A minibinder against a nucleoside/nucleotide kinase family protein

The target was a nucleoside/nucleotide kinase family protein from Rhodobacterales. Its site combined a strand near the C-terminus with a neighbouring hydrophobic surface, formed by helices and strands and bordered by arginines.

Target sequence: MQAILRRLSDKGGEGHRLLVGIAGPPASGKSTLSDVLQARLTERGVPTVVVPMDGFHLDNRLLDEMGLRDRKGAPETFDVGGLVTLLGKLRETVGSVYLPVFDREMDLSIAAARVVSPETEVVIVEGNYLLFDEPAWRGLADLWDVTIWIDTPLDVVRQRCIQRWLDHGHSPEAAKARAEGNDLRNAERVSAARLPADFVVSDEDDGS

Starting binder, 78 residues: SNEPRARVTINAKAVPERVRFFHEVLEGLGLMKDGLPTENVRIRTVYDPDAGRDFVIYHVRGTVEAALEFILAYLQSL

Predicted structure:
């Protein structure tokens, strides 16, 4: 707690919201880390909200028109411009900021379904592509105050993605095909073209 | 094993006040002692030609809780 009372940053004392970007491959634990950090900051009197990138999925009707429905979840299937605009508003607006939320049961985004209140001091945004070094996503790079990359080995990503499809009732063969045909390819693209992060976090494996 | 373990790598600009802050936090977590890193911390400075500046890299190993406390201390310092 004492470290909080000492201000060494250029941003000390201002009322601006701190923007934290948490990126990593699918199934890397981004949502879990985001929720833990939000809970701990809130317990310490720092109002914090988590904003998932998933709310910025392009709608299925648009993906169908673009021929991209079978690649839903890939970098090209998100409204990145909308996300850039949201981050700009979060930095500049002292009032409430509304944002979309993805509903997995309905498989669509619901507009203005979450609020970042004026009291919110930290906003944690989490998503697969927040540190992707590709022209469409690179526009986010200057908007973060802090970036965290969860460094999950691709073999672990592959196995976790397969397990997700198995948990949804797919056969082992179908689960493997889905995980390798889209999920892992997207993870490989981002890992090969990742921007530097302020923090890189991983589980310590002992090889037992 | 006693507790889940994690690794955290931090890339920070080589700013003396920021370096001092990180060292104070690491000492409070028992990861540095008397201004020196324990075996669970490695510190090195690297020049990034693309950014045109020096960065201090902290490689920290510890419990997941200690890793979280380090991240939290940094976030709250901003």
């Amino acid at each position: 707690m004492q470290a909080i009372l000492r201000r060494l940053s250029d941003k000390g004392g201002e009322g601006h919201r701190l923007l934290v970007g948490i990126a990593g491959p699918p199934a890397s634990g981004k949502s879990t880390l985001s929720d833990v950090l939000q809970a701990r900051l809130t317990e310490r009197g720092v109002p914090t909200v988590v904003v998932p990138m998933d709310g910025f999925h392009l709608d299925n009707r648009l993906l169908d028109e673009m021929g991209l429905r079978d690649r839903k979840g890939a970098p090209e299937t998100f409204d990145v411009g909308g996300l850039v605009t949201l981050l700009g508003k979060l930095r500049e607006t002292v009032g409430s900021v509304y944002l979309p939320v993805f509903d997995r049961e309905m498989d669509l985004s619901i507009a203005a379904a979450r609020v970042v209140s004026p009291e919110t001091e930290v906003v944690i945004v989490e998503g697969n592509y927040l540190l992707f070094d590709e022209p469409a996503w690179r526009g986010l790079a200057d908007l973060w105050d802090v970036t965290i990359w969860i460094d999950t080995p691709l073999d672990v990503v592959r196995q976790r993605c397969i397990q997700r499809w198995l948990d949804h009732g797919h056969s082992p063969e179908a689960a493997k095909a889905r995980a390798e045909g889209n999920d892992l390819r997207n993870a490989e693209r981002v890992s090969a073209a990742r921007l530097p992060a302020d923090f890189v976090v991983s589980d310590e494996d002992d090889g037992s | 094993s006693n507790e889940p373990r994690a690794r955290v790598t931090i890339n920070a600009k080589a700013v003396p006040e920021r370096v001092r802050f990180f060292h104070e936090v690491l000492e409070g977590l028992g990861l540095m002692k008397d201004g020196l890193p324990t075996e669970n911390v490695r510190i090195r400075t690297v020049y990034d030609p693309d950014a045109g500046r020096d960065f201090v890299i902290y490689h920290v190993r510890g419990t997941v809780e200690a890793a979280l406390e380090f991240i939290l201390a940094y976030l709250q310092s901003l």

The binder's first strand paired with the target backbone between Asp198 and Glu204, while its second helix lay against target residues including Leu37, Arg40, Leu41, Arg44 and Phe199. All structures and effects on binding were computed by a predictive model rather than measured. Each step mutated the running best, initially the starting binder.

1. R7L replaced Arg7 in the binder's first strand, where it shared a backbone hydrogen bond with target Ser202. Predicted binding was essentially unchanged, and the mutation was not kept. Leucine made the same bond, as expected of an interaction that needs no particular side chain.

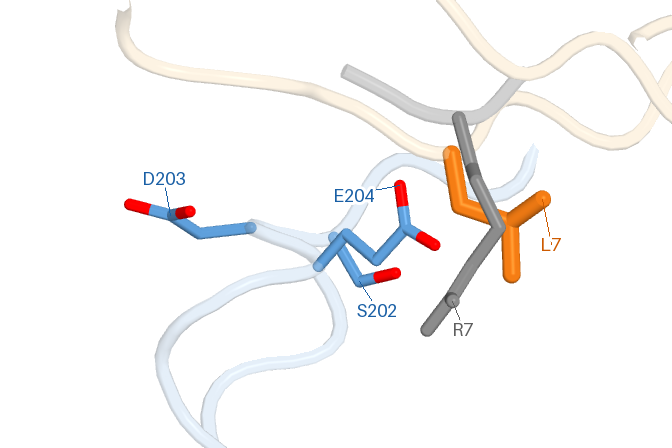
R7L, with the old side chain in gray, the new one in orange, and target Ser202, Asp203 and Glu204 in blue. Only one of the repeated predictions is pictured each time, with dashes for its possible hydrogen bonds; the discussion ignores those that don't recur across predictions.

2. V8L lengthened the next strand residue, which had rested on target Val201. The variant outperformed the start in silico by a wide margin and became the running best. Leu8 lay against target Phe199 instead, binder Phe70 also met that ring, and binder Arg7 reached target Glu204. The longer side chain probably helped close a hydrophobic cluster around Phe199.

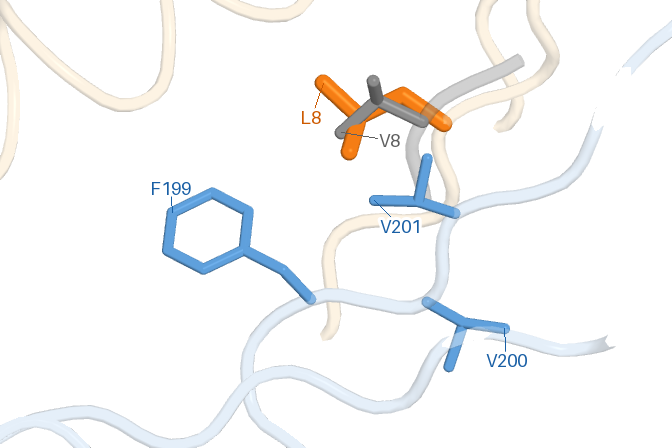
V8L beside target Phe199, Val200 and Val201.

3. In the binder's second helix, L72M changed a leucine nestled among target Leu37, Arg40, Leu41 and Arg44. Predicted binding was reduced, so leucine stayed. Methionine retained these partners except Leu37, and binder Gln76 no longer rested on target Arg44. Although contacts appeared elsewhere, the longer, more flexible side chain may have fitted this space less well.

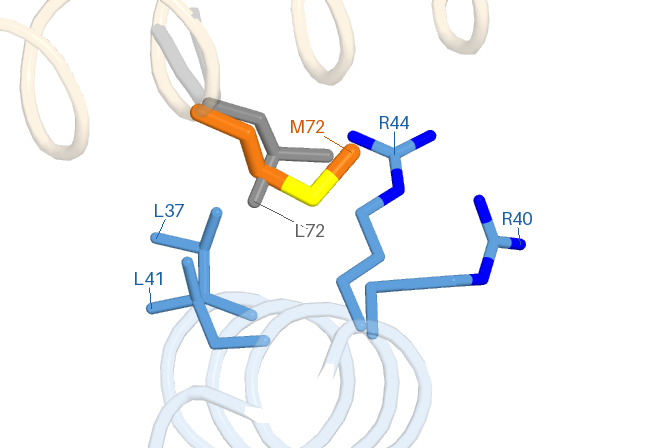
L72M among target Leu37, Arg40, Leu41 and Arg44.

4. S77I altered a serine at the end of the same helix, in contact with target Leu5. This variant underperformed the running best in silico and was dropped. Isoleucine found no stable partner, and binder Gln76 lost its packing against target Arg44. A bulky, β-branched residue may have unsettled the helix end.

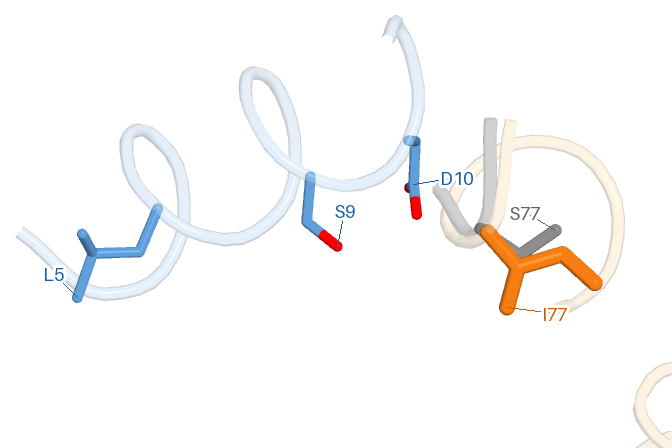
S77I near target Leu5, Ser9 and Asp10.

5. L72F put an aromatic ring where binder Leu72 met target Leu37, Arg40, Leu41 and Arg44. Predicted binding was greatly reduced, and the running best stood. Phenylalanine touched only Leu41 and Arg44, while binder Gln76 lost both its hydrogen bond and its packing with that arginine. The ring was probably too large to sit between the helices without disturbing its neighbours.

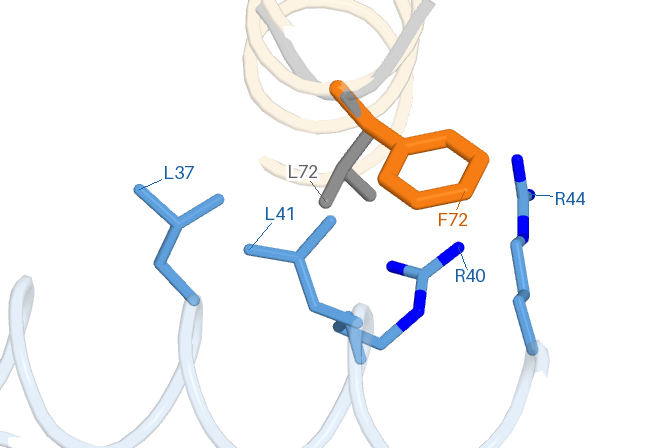
L72F with target Leu37, Arg40, Leu41 and Arg44.

6. I10R and L68F were made together, replacing a strand isoleucine on target Phe199 and a helix leucine on target Val36. The pair underperformed heavily in silico and was discarded. The binder shifted, losing backbone bonds to target Ser202 and Glu204. Arg10 formed a salt bridge with target Asp145 but lay near the like charge of target Arg91, and Phe68 moved onto the patch that binder Leu72 had occupied. Placing a charge in the hydrophobic cluster was a plausible cause, though neither mutation was tested alone.

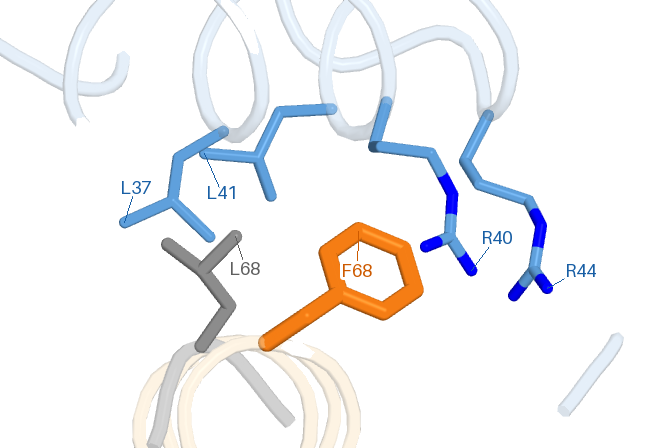
L68F, with the old binder laid onto the new pose, beside target Leu37, Arg40, Leu41 and Arg44.

7. This step combined R7W, at the strand position touching target Ser202 and Glu204, with L72R, at the helix position facing target Leu37, Arg40, Leu41 and Arg44. Predicted binding was sharply reduced, and neither was retained. Trp7 preserved the backbone bond, but Arg72 brought a positive charge close to target Arg44. Binder Arg5 also lost its salt bridge, and binder Gln76 its hydrogen bond. Charge repulsion likely contributed, although the effect of the tryptophan could not be separated.

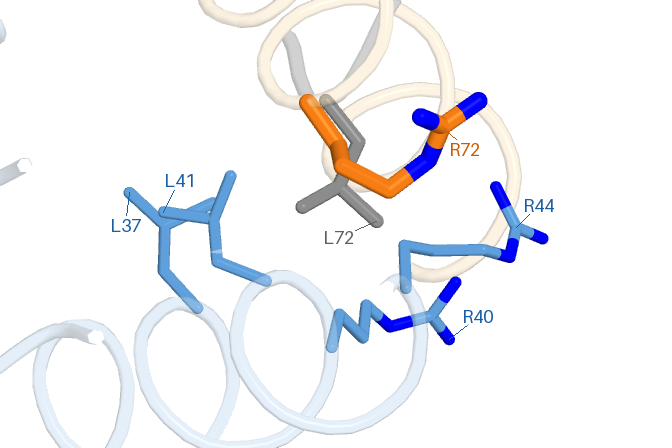
L72R facing target Leu37, Arg40, Leu41 and Arg44.

8. L75W enlarged a leucine of the second helix that lay against target Val146. The variant greatly underperformed the running best in silico and was set aside. The binder could not be placed reliably, so no new contacts could be assigned. Tryptophan may simply have exceeded the available room.

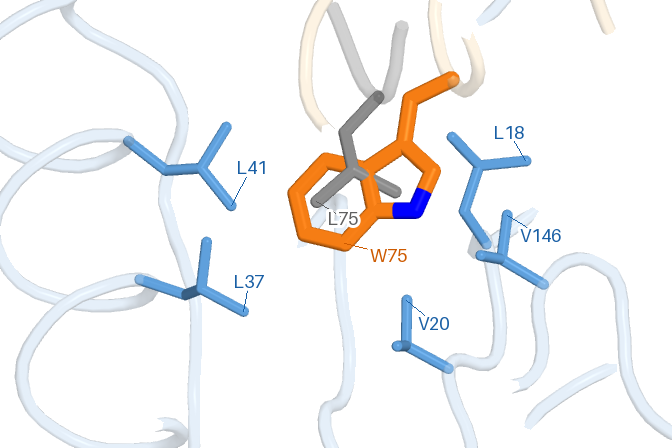
L75W with target Leu18, Val20, Leu37, Leu41 and Val146.

9. R7F and I10T both changed the binder's first strand, where Arg7 met target Ser202 and Glu204 and Ile10 met target Phe199. Predicted binding was much reduced, leaving the running best in place. In a shifted pose, Phe7 lay against target Ser202 and Asp205, and Thr10 still touched Phe199, but binder Arg5 lost its backbone bond and salt bridge to target Glu204. A smaller, more polar cover for Phe199 may have been costly, though either mutation could have moved the strand.

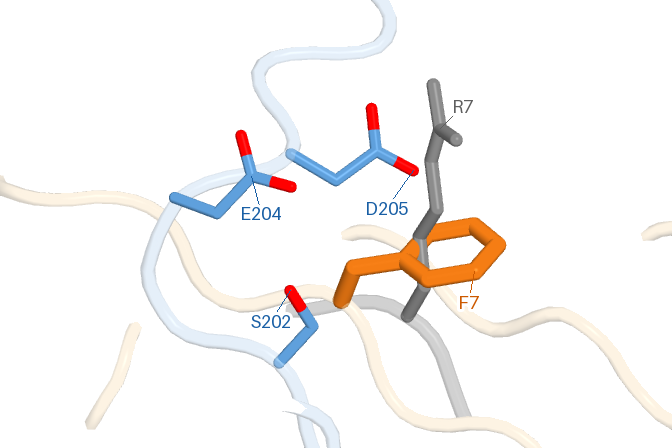
R7F alongside target Ser202, Glu204 and Asp205.

10. N11R replaced a strand asparagine that was hydrogen-bonded to the backbones of target Ala197 and Asp198. Predicted binding was improved, and the mutation joined V8L in the running best. Arginine gave up the bond to Ala197, kept the backbone pairing with Asp198 and leaned on target Pro196. Its long aliphatic stem probably added useful packing at this end of the strand.

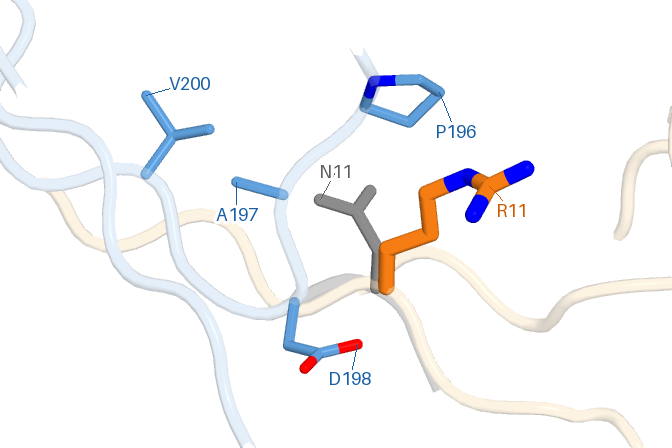
N11R beside target Pro196, Ala197, Asp198 and Val200.

11. R5L removed the strand arginine that formed a salt bridge with target Glu204, while I10S shortened the isoleucine on target Phe199. Together they underperformed by a large margin in silico and were not carried forward. Leu5 kept the backbone bond and packing with Glu204 but could not pair with its charge. Ser10 still touched Phe199, though with little nonpolar surface to offer. Either loss, or both, could have accounted for the result.

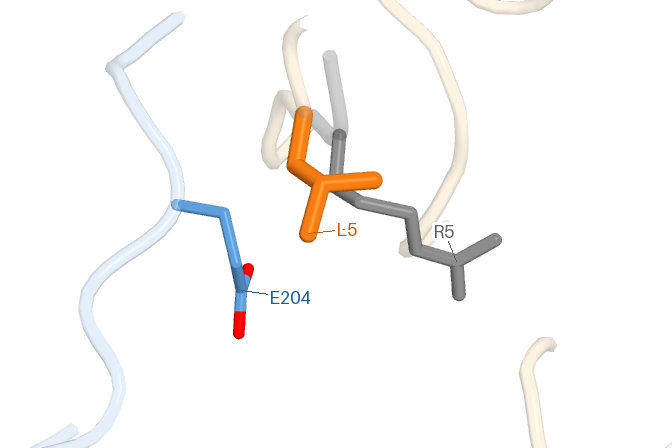
R5L next to target Glu204.

12. L68Y and L72V changed neighbouring turns of the binder's second helix, the first touching target Val36 and the second target Leu37, Arg40, Leu41 and Arg44. Predicted binding stayed about level, so the running best was retained. Tyr68 spread across target Leu33, Val36 and Arg40, whereas Val72 no longer reached Leu37. Binder Ile71 and Leu75 gained contacts with target Ile148 and Val20, respectively, and binder Arg11 left target Pro196. Gains and losses may have cancelled.

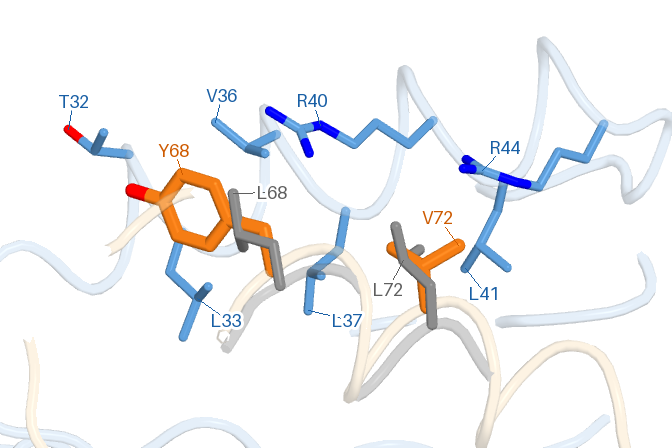
L68Y and L72V against target residues including Leu33, Val36, Leu37, Arg40, Leu41 and Arg44.

13. In the same helix, L68D replaced the leucine on target Val36, and Y74L the tyrosine on target Val146 and Phe199. With predicted binding strongly reduced, both were dropped. Asp68 only grazed the target helix, and Leu74 kept Phe199 but not Val146. Binder Glu65 lost its salt bridge to target Arg40, and binder Phe70 came away from Phe199. The pair probably removed too much hydrophobic contact, in unknown shares.

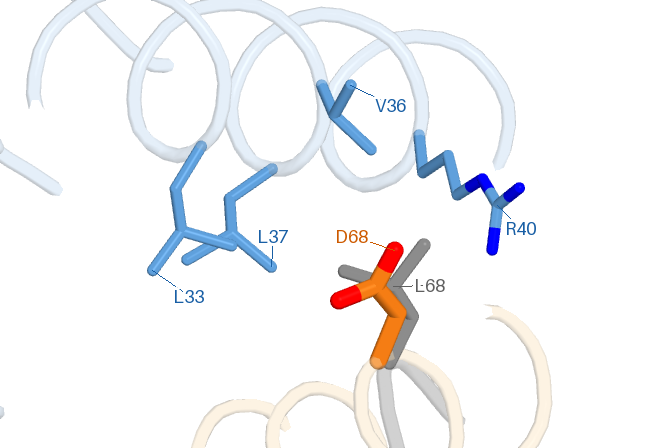
L68D near target Leu33, Val36, Leu37 and Arg40.

14. F70I and Q76L altered two more residues of that helix, which rested on target Phe199 and Arg44, respectively. The variant outperformed the running best in silico and took its place. Ile70 made only glancing contact with Phe199, but Phe22 from the binder's first helix now met the ring. Leu76 reached target Leu5 and Leu41 as well as Arg44, from which binder Leu72 withdrew, and binder Ile71 gained target Ile148. Broader hydrophobic packing was a likely explanation, though the credit belonged to the pair.

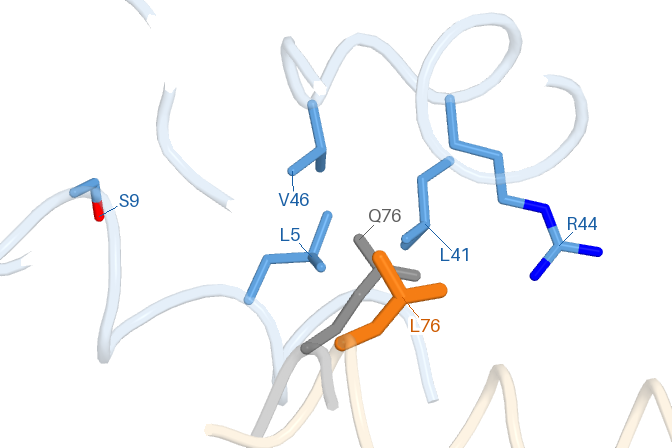
Q76L among target Leu5, Ser9, Leu41, Arg44 and Val46.

15. R5K exchanged one positive residue for another where the binder's strand met target Glu204 through a backbone bond, packing and a salt bridge. Predicted binding was about the same, and arginine remained. Lysine kept the bond and the packing without the salt bridge, suggesting that this ion pair mattered little. That pointed to I10S as the likelier cause in step 11, although lysine, unlike leucine, preserved the charge.

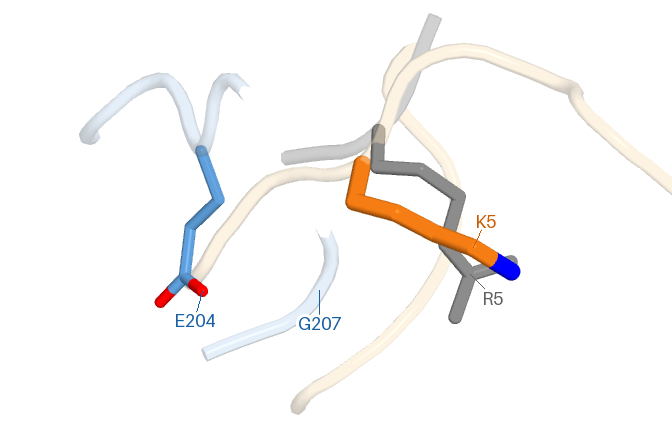
R5K with target Glu204 and Gly207.

16. L72V, this time alone, shortened the binder leucine that now touched target Leu37, Arg40 and Leu41. The variant roughly matched the running best in silico and was not adopted. Valine touched only Arg40, so the contacts with the target leucines seemed dispensable in this background. Excess length or bulk therefore explained the methionine and phenylalanine results better than the loss of Leu37 did.

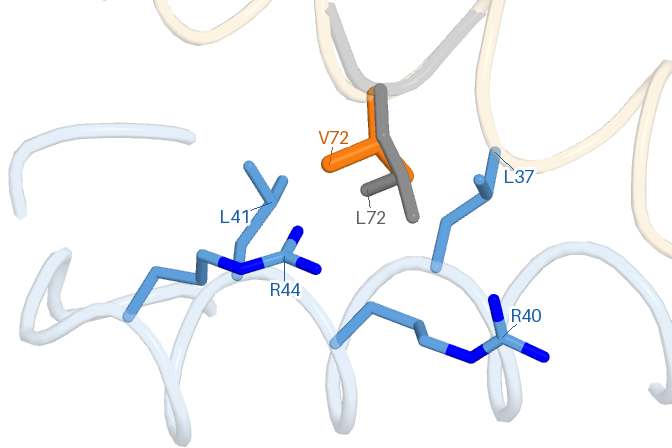
L72V beside target Leu37, Arg40, Leu41 and Arg44.

The best design overall came from step 14 and carried V8L, N11R, F70I and Q76L. It far outperformed the start in silico, and its interface was predicted with confidence.

Final sequence: SNEPRARLTIRAKAVPERVRFFHEVLEGLGLMKDGLPTENVRIRTVYDPDAGRDFVIYHVRGTVEAALEIILAYLLSL

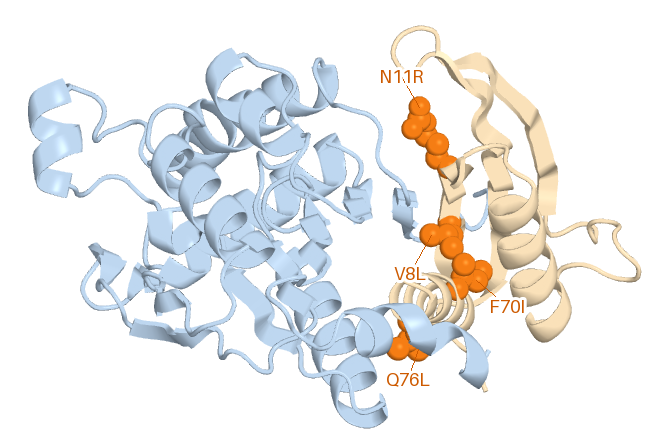
The whole final complex, with the target in pale blue, the binder in pale orange and the side chains that differ from the start as orange spheres.

The predictions favored a binder that paired its strand with the target backbone from Asp198 to Glu204 and surrounded target Phe199 with hydrophobic side chains, here binder Leu8, Ile10, Phe22, Ile71 and Tyr74. Along the binder's strand, leucine was much preferred to valine at position 8, and arginine was preferred to asparagine at 11. Positions 5 and 7 tolerated lysine and leucine, respectively, with backbone bonds intact. Every variant with a polar or charged residue at 10 fared far worse, though each carried a second mutation.

On the binder's second helix, the predictions favored moderately sized aliphatic residues: leucine or valine at 72, leucine at 75, and leucine at 76 together with isoleucine at 70. Binder Leu68 covered target Val36, while binder Glu65 and Glu69 complemented the target's bordering arginines. The substitutions to avoid were longer or bulkier residues at 72, tryptophan at 75, isoleucine at 77 and, on the evidence of paired mutations only, aspartate at 68 or arginine at 72.